Client: My starting design is this minibinder: MTEKEKKLQEILDFVSKQVKNNVFLLTSALANIIEFPGEDGSEEDDIKYFESLKKRVKRLLKLIIFIAKIRLKKI

Its target is bacterial ribosomal protein S23: MELVKQIYKLTENFPSSEAYGLSSQMRRAAVSMPSNIAEGSRRSSKKDFRNFLFNAFGSGAELETQVELVRSLSFGEKLNYQKVDNLLSEVMKMLNTMIFKSNL

This is the structural model for those sequences.
């Protein structure tokens, strides 16, 4: 949930021309990660649990790429990415570990 | 190392990281199908799920290419 809050804070700084496109996509990807993790944890099947983890990981990769897009744009040079970069890296490592351990 | 070479390396590092993530995702999804064939549904459902992941990766690759092009123009 902290990652979601930080993505909303970051995207609040976007110009109004980007508010309905890129910010919406980033917020959706950020929310999808905890949603899929929570849904996966409610499944009794290991196969189903992993599929939800794959969905969360895919959304995280999408979000990482979207953050890099923002960083590459002129308005993005002024933004502070420290909290988002740290939190997203942590969540992606956690998902990698959960996927790997579920194979054991 | 020149400023151009540093920026080029940053682009390559970005692309490499994203390729690694996408390979991990797809290989893990395939391993899940192989390990649990037909446990939760038909083989067709497994293939459909895997195809959906491939579509997501394809869209992401297009975005990665777009970002790389933007960064290369700045060099």
């Amino acid at each position: 949930m902290e990652l979601v809050k930080q993505i909303y804070k970051l995207t609040e700084n976007f110009p109004s021309s980007e508010a309905y496109g890129l910010s919406s996509q980033m917020r959706r990807a950020a929310v999808s990660m905890p949603s899929n993790i929570a849904e996966g944890s409610r499944r009794s099947s290991k196969k189903d649990f992993r599929n939800f983890l794959f969905n969360a990981f895919g959304s995280g990769a999408e979000l990482e790429t979207q953050v890099e897009l923002v960083r590459s744009l002129s308005f993005g040079e002024k933004l502070n990415y420290q909290k988002v970069d740290n939190l997203l890296s942590e969540v992606m490592k956690m998902l990698n570990t959960m996927i790997f351990k579920s194979n054991l | 190392m020149t400023e151009k070479e540093k920026k080029l390396q940053e682009i390559l590092d970005f692309v490499s990281k994203q390729v690694k993530n996408n390979v991990f995702l797809l290989t893990s999804a395939l391993a899940n199908i192989i390990e649990f064939p037909g446990e939760d549904g038909s083989e067709e459902d497994d293939i459909k799920y895997f195809e959906s992941l491939k579509k997501r990766v394809k869209r992401l690759l297009k975005l990665i290419i777009f970002i790389a092009k933007i960064r290369l123009k700045k060099i």

How does it sit?

Consultant: Every structure and binding effect here is computed, not measured. The binder lays two helices against a helical face of the target. On the first, Phe24, Leu25, Ser28 and Ala29 cover a hydrophobic patch around target Phe54 and Phe57, while Asn32 hydrogen-bonds to target Lys47, Arg50 and Asn51. On the second, Arg56 pairs with target Glu62, and Leu60, Leu63 and Ile67 gather around target Thr65. Residues are the binder's unless I call them the target's. Each mutant is built on and compared with the reference, the best design so far.

Client: Is the p.Asn21Val, p.Phe24Arg, p.Arg56Tyr mutant going to bind worse?

Consultant: Yes, far worse by prediction, with no reliable placement. In the reference, Asn21 and Phe24 lie against target Phe57, and Arg56 bonds to target Ser59 and Glu62. Putting charge on a hydrophobic patch while removing a salt bridge is a plausible cause.

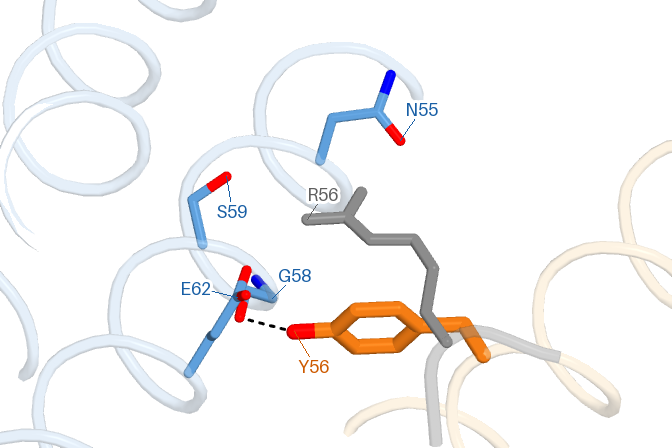
Close-up of p.Arg56Tyr, with the old side chain gray, the new one orange, and target Asn55, Gly58, Ser59 and Glu62 blue. These views use one predicted model apiece and draw its polar contacts as dashes; the text goes by what most predictions agree on, which may be fewer bonds.

Client: Would p.Ile65Leu with p.Ile67Val help or hurt?

Consultant: Neither, really, in the model, so the reference stays. Position 65 makes no lasting contact either way. The shorter Val67 keeps target Glu68 and Leu69 but leaves target Thr65, which Ile64 now touches, perhaps compensating.

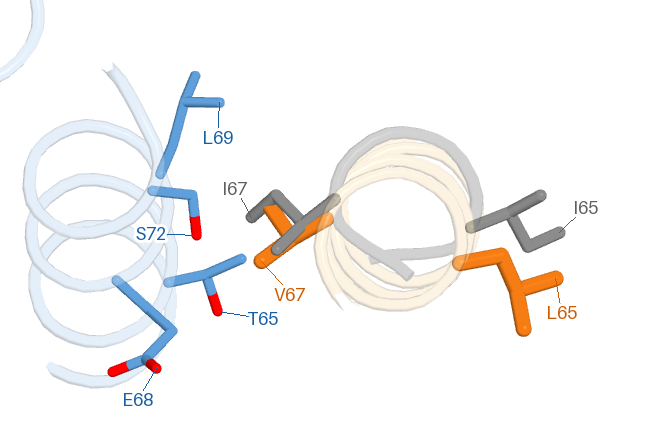
Mutations p.Ile67Val and p.Ile65Leu, with target Thr65, Glu68 and Leu69.

Client: How would you categorise p.Arg56Gln with p.Leu63Tyr: affinity-enhancing, affinity-reducing or affinity-neutral?

Consultant: Affinity-reducing, as predicted, and the pose is uncertain. Neutral glutamine cannot reproduce Arg56's salt bridge to target Glu62, and tyrosine may be too bulky where Leu63 meets target Thr65.

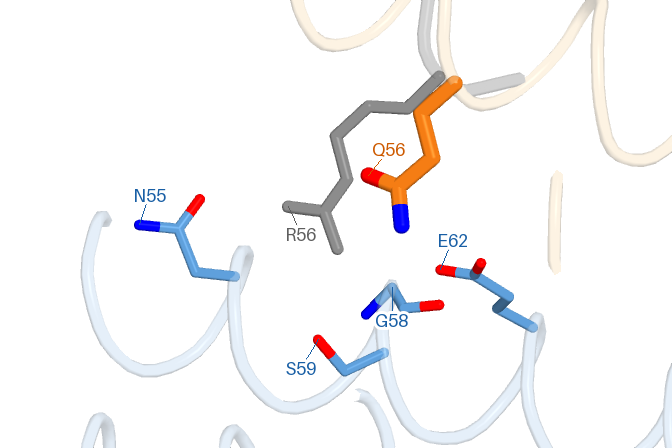
Mutation p.Arg56Gln, with target Ser59 and Glu62.

Client: Will p.Pro37Ala with p.Leu60Asn weaken binding?

Consultant: No, predicted binding improves, and this becomes the reference. Leu60 rests against target Ala61, Glu62 and Thr65; Asn60 keeps the last two and adds a hydrogen bond to the threonine, so an amide may suit this polar spot. Loop position 37 has no stable contact, though nearby Ser42 gains a hydrogen bond to target Lys47. Either mutation could contribute.

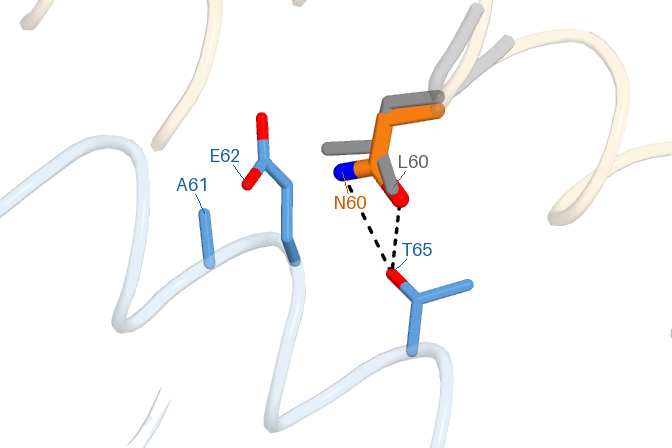
Mutation p.Leu60Asn, with target Ala61, Glu62 and Thr65.

Client: Would p.Glu35His with p.Phe36Ile help or hurt?

Consultant: Hurt, the prediction says. His35 loses the salt bridge to target Arg50, and where Phe36 spans target Lys46 and Lys47, isoleucine reaches only the latter. Removing an acid beside this basic patch probably costs something.

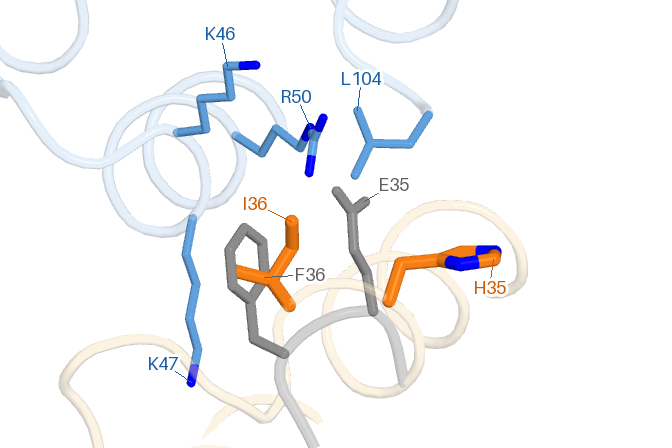
Mutations p.Phe36Ile and p.Glu35His, with target Lys46, Lys47 and Arg50.

Client: Categorise p.Phe36Tyr, p.Ile67Val and p.Arg71Lys together.

Consultant: Affinity-neutral in the model, and not carried forward. Tyr36 keeps target Lys47, Val67 keeps target Glu68 and Leu69, and Lys71 preserves the salt bridge to target Glu68. Some packing goes, but these conservative swaps appear to retain the useful chemistry.

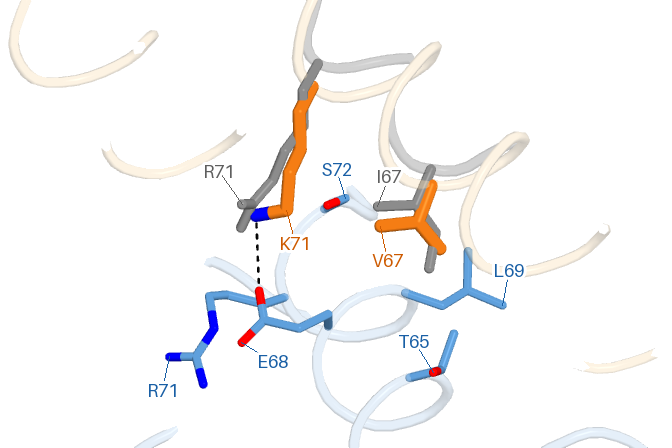
Mutations p.Ile67Val and p.Arg71Lys, with target Thr65, Glu68 and Leu69.

Client: Is the p.Ala29Glu, p.Asn32Arg, p.Glu35Asp mutant going to bind worse?

Consultant: Yes, it is predicted to be much worse and finds no convincing pose. It puts charge where Ala29 touches target Phe54, replaces Asn32's hydrogen-bonding amide, and shortens the acid that reaches target Arg50. Any of these could be responsible.

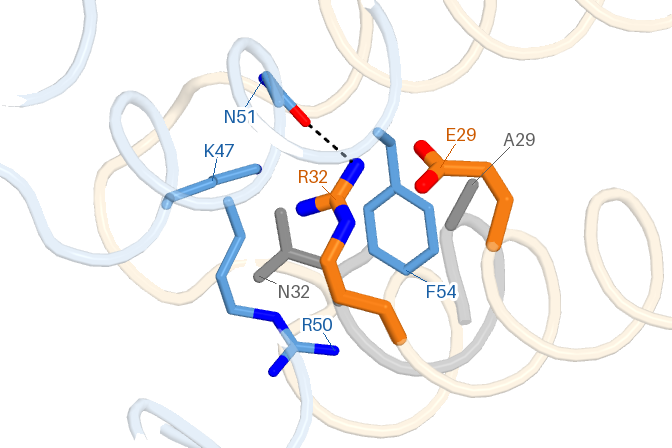
Mutations p.Asn32Arg and p.Ala29Glu, with target Lys47, Arg50, Asn51 and Phe54.

Client: Does p.Gln18His with p.Ala29Tyr help or hurt?

Consultant: It hurts modelled binding. Gln18 hydrogen-bonds to target Glu64 and Thr65, whereas histidine only rests against the glutamate. Tyr29 still meets target Phe54, but Asn32 loses its hold on target Lys47, possibly displaced by the added bulk.

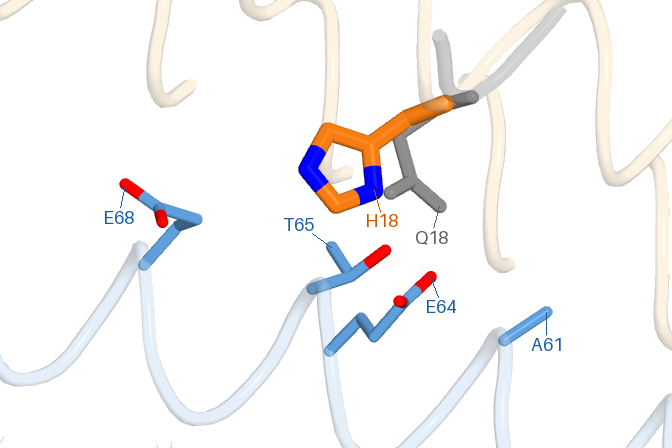
Mutation p.Gln18His, with target Glu64 and Thr65.

Client: Which category fits p.Ser28Thr, p.Lys54Met and p.Ile64Thr?

Consultant: Affinity-enhancing by prediction, so all three enter the reference. Thr28 keeps serine's contact with target Phe54 and adds target Ile99, plausibly through its extra methyl group. Position 54 stays out of the interface, and Thr64 only grazes target Thr65, where isoleucine sits firmly. Thr28 is the likeliest contributor, but it is not isolated.

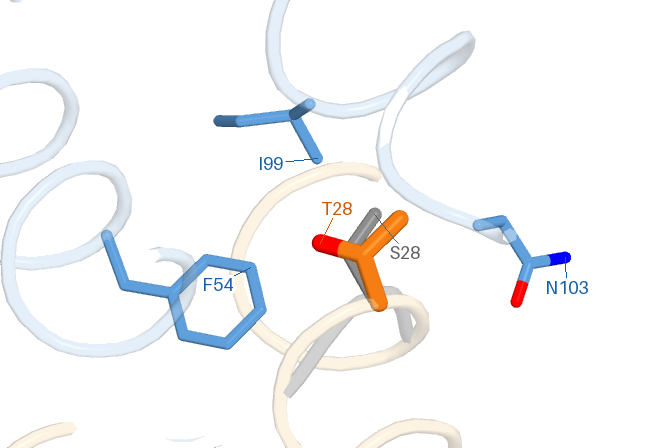
Mutation p.Ser28Thr, with target Phe54, Ile99 and Asn103.

Client: Will p.Asn21Tyr, p.Phe24His and p.Asp40Gln make binding worse?

Consultant: Yes, worse, as computed. Tyr21 adds contacts with target Ala61 and Met92, but His24 trades target Phe57, Asn96 and Ile99 for target Phe100, and Gln40 loses a salt bridge to target Lys47. The extra packing apparently fails to offset the losses.

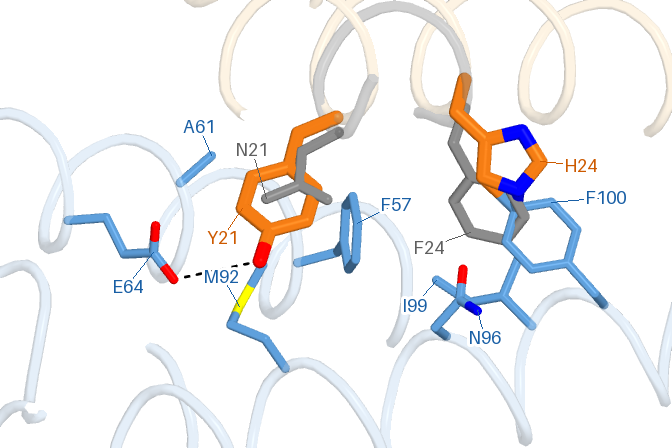
Mutations p.Asn21Tyr and p.Phe24His, with target Phe57, Glu64, Ile99 and Phe100.

Client: Would p.Lys17Tyr with p.Phe36Leu help or hurt?

Consultant: It is expected to hurt. Tyr17 replaces the salt bridge to target Glu64 with a hydrogen bond. Leu36 keeps target Lys47 but not target Lys46, and Gln18 and Asn32 lose hydrogen bonding too. Both the missing charge and the missing ring may matter.

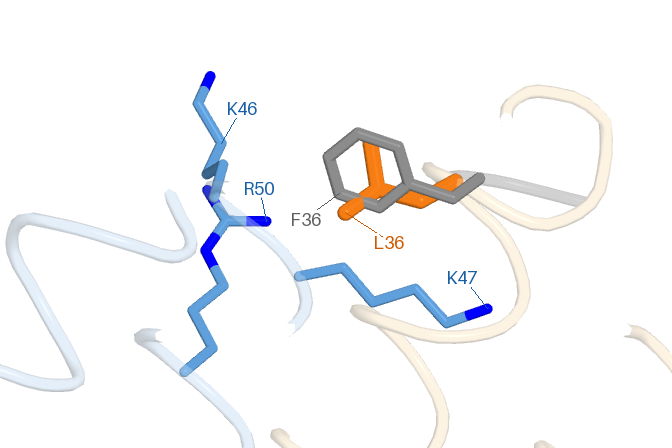
Mutation p.Phe36Leu, with target Lys46, Lys47 and Arg50.

Client: Categorise p.Asn21Met with p.Asn60Gln.

Consultant: Strongly affinity-reducing in the prediction. Met21 still lies against target Phe57, but both it and Gln18 now lack their hydrogen bonds to target Glu64. Gln60 keeps asparagine's bonds to target Ala61 and Thr65. Depriving the glutamate of partners may matter, though the contacts hardly explain so large a drop.

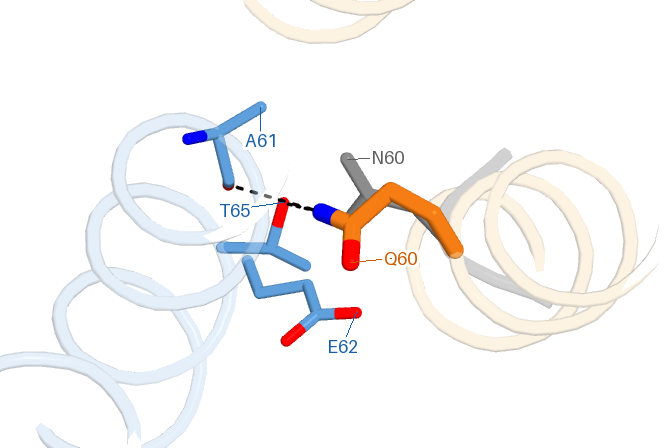
Mutation p.Asn60Gln, with target Ala61, Glu62 and Thr65.

Client: Is the p.Phe24Val, p.Ser42Arg mutant going to bind worse?

Consultant: No, about equally in the model, and the reference stands. Val24 touches target Phe100 instead of target Phe57, Asn96 and Ile99. Arg42 loses serine's hydrogen bond and brings like charge near target Lys47, but pairs with target Asp48. Gains and losses may cancel.

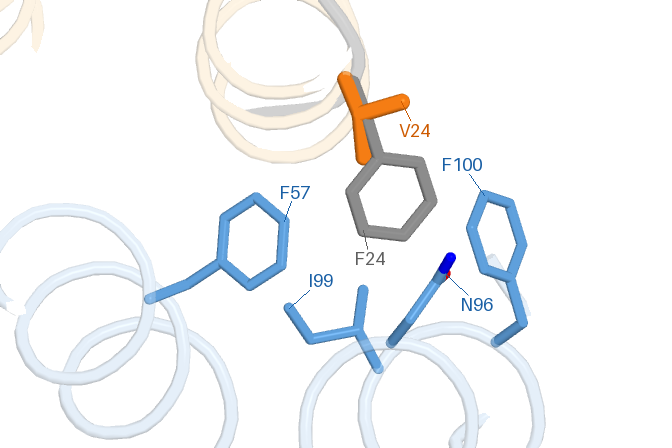
Mutation p.Phe24Val, with target Phe57, Asn96, Ile99 and Phe100.

Client: Would p.Ala29Leu with p.Glu35Asp help or hurt?

Consultant: Hurt badly, by prediction, leaving no dependable pose. Leucine may crowd target Phe54 where alanine fits, and aspartate may fall short of target Arg50, the glutamate's partner.

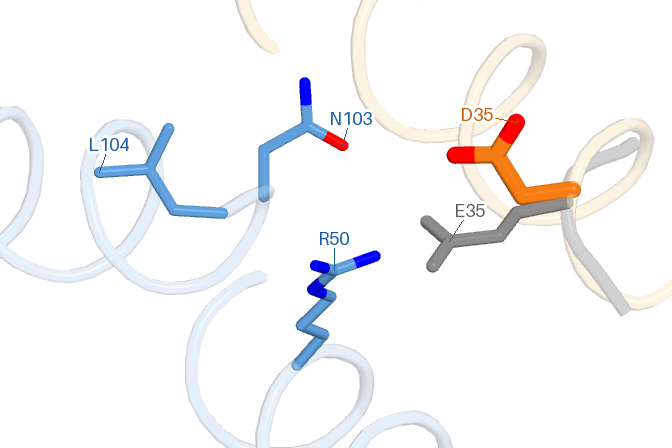
Mutation p.Glu35Asp, with target Arg50, Asn103 and Leu104.

Client: How do you class p.Phe24Met with p.Arg56Val?

Consultant: As sharply reducing predicted affinity, with the placement unresolved. Position 24 can lose its ring in the valine mutant, so I suspect mainly the loss of Arg56's bonds to target Ser59 and Glu62. Every mutant replacing that arginine fares worse, though none changes it alone.

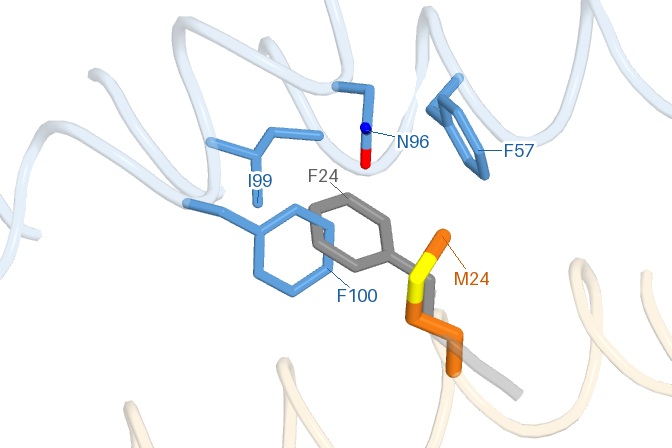
Mutation p.Phe24Met, with target Phe57, Asn96 and Ile99.

Client: Will p.Phe14Ser with p.Leu63Val bind worse?

Consultant: Yes, modelled binding is weaker. Ser14 gives up the ring's packing against target Thr65 and Glu68, while Val63 keeps target Thr65 but loses target Leu69. The smaller side chains probably leave this surface less well covered.

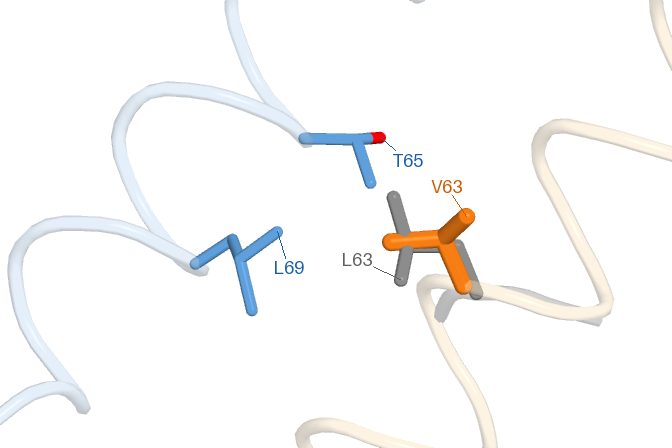
Mutation p.Leu63Val, with target Thr65 and Leu69.

Client: Would p.Leu8Lys with p.Lys17Arg help or hurt?

Consultant: Help, according to the prediction, and this becomes the reference. Arg17 keeps the salt bridge to target Glu64, and position 8 has no lasting contact before or after. Elsewhere, Thr28 reaches target Leu104, and binder Arg71 gains hydrogen bonds to target Glu68 and Ser72. Arginine's broader charged group may pair better, but the local contacts do not clearly explain the gain.

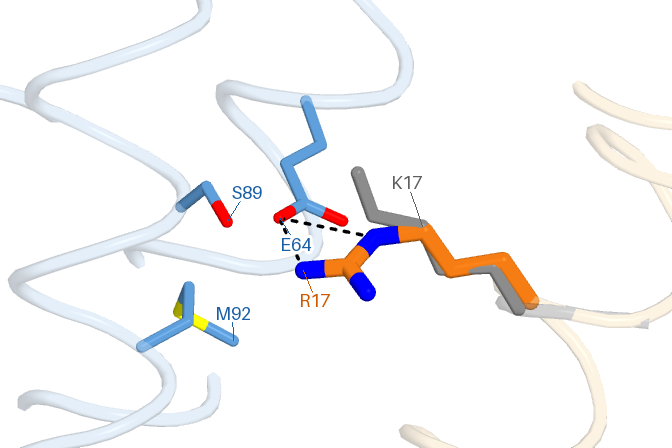
Mutation p.Lys17Arg, with target Glu64, Ser89 and Met92.

Client: Categorise p.Phe36Glu with p.Lys74Asn.

Consultant: Strongly affinity-reducing, as computed. Glu36 still touches target Lys47 but forms no salt bridge, and Asn32 loses its contacts with that lysine. Asn74 drops the hydrogen bond to the backbone of target Ser72. Both ends of the interface seem to loosen.

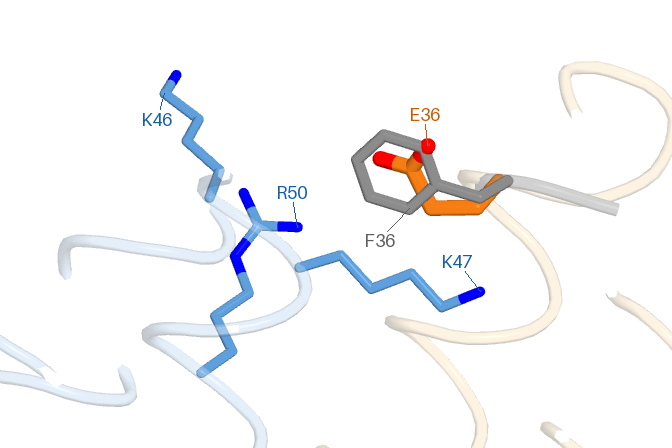
Mutation p.Phe36Glu, with target Lys46, Lys47 and Arg50.

Client: Is the p.Phe24Gln, p.Leu25Gln mutant going to bind worse?

Consultant: Yes, far worse in the prediction, with no trustworthy pose. Phe24 and Leu25 together cover target Phe54, Phe57 and Ile99, and polar amides are probably poor partners for that greasy surface.

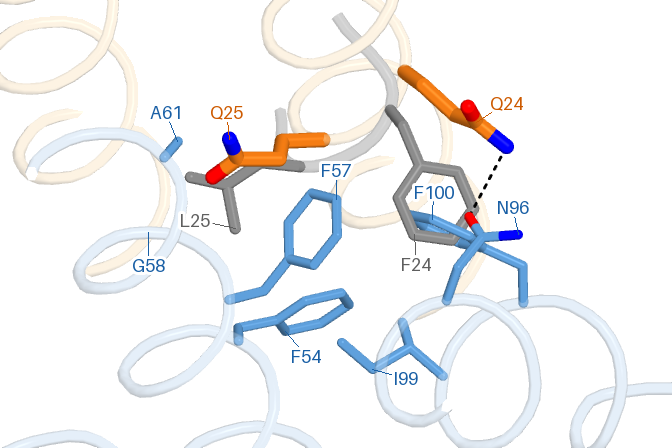
Mutations p.Phe24Gln and p.Leu25Gln, with target Phe54, Phe57 and Ile99.

Client: Which design comes out best overall?

Consultant: The one carrying p.Leu8Lys, p.Lys17Arg, p.Ser28Thr, p.Pro37Ala, p.Lys54Met, p.Leu60Asn and p.Ile64Thr. It is predicted to bind far better than the start, with a confidently modelled interface. Its sequence is: MTEKEKKKQEILDFVSRQVKNNVFLLTTALANIIEFAGEDGSEEDDIKYFESLMKRVKRNLKLTIFIAKIRLKKI

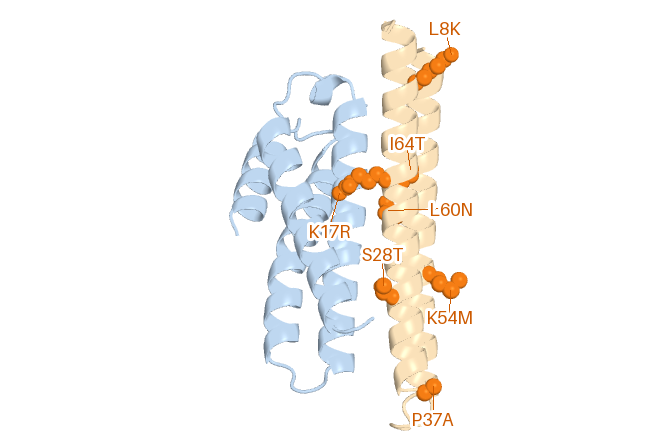
The whole final complex, with the target pale blue, the binder pale orange, and side chains that differ from the start as orange spheres.

Client: So what does this target want from a binder?

Consultant: The mutations come in groups, so lessons about single positions are inferences. The predictions favor a hydrophobic centre over target Phe54, Phe57 and Ile99: Leu25, Thr28, a small Ala29, and Phe24, where valine can also be tolerated. Phe14, Leu63 and Ile67 cover the stretch around target Thr65, Glu68 and Leu69.

Around that packing, they favor matched charges: Arg17 for target Glu64, Arg56 for target Glu62, arginine or lysine at 71 for target Glu68, and Glu35, Asp40 and Asp46 for the basic patch of target Lys46, Lys47 and Arg50, with an aromatic ring at 36 alongside. The amides Gln18, Asn21, Asn32 and Asn60 supply hydrogen bonds, as does Lys74.

They disfavor making 24 and 25 polar, enlarging 29, shrinking 14 and 63 together, shortening Glu35, and giving up salt bridges or hydrogen bonds, even in exchange for more packing.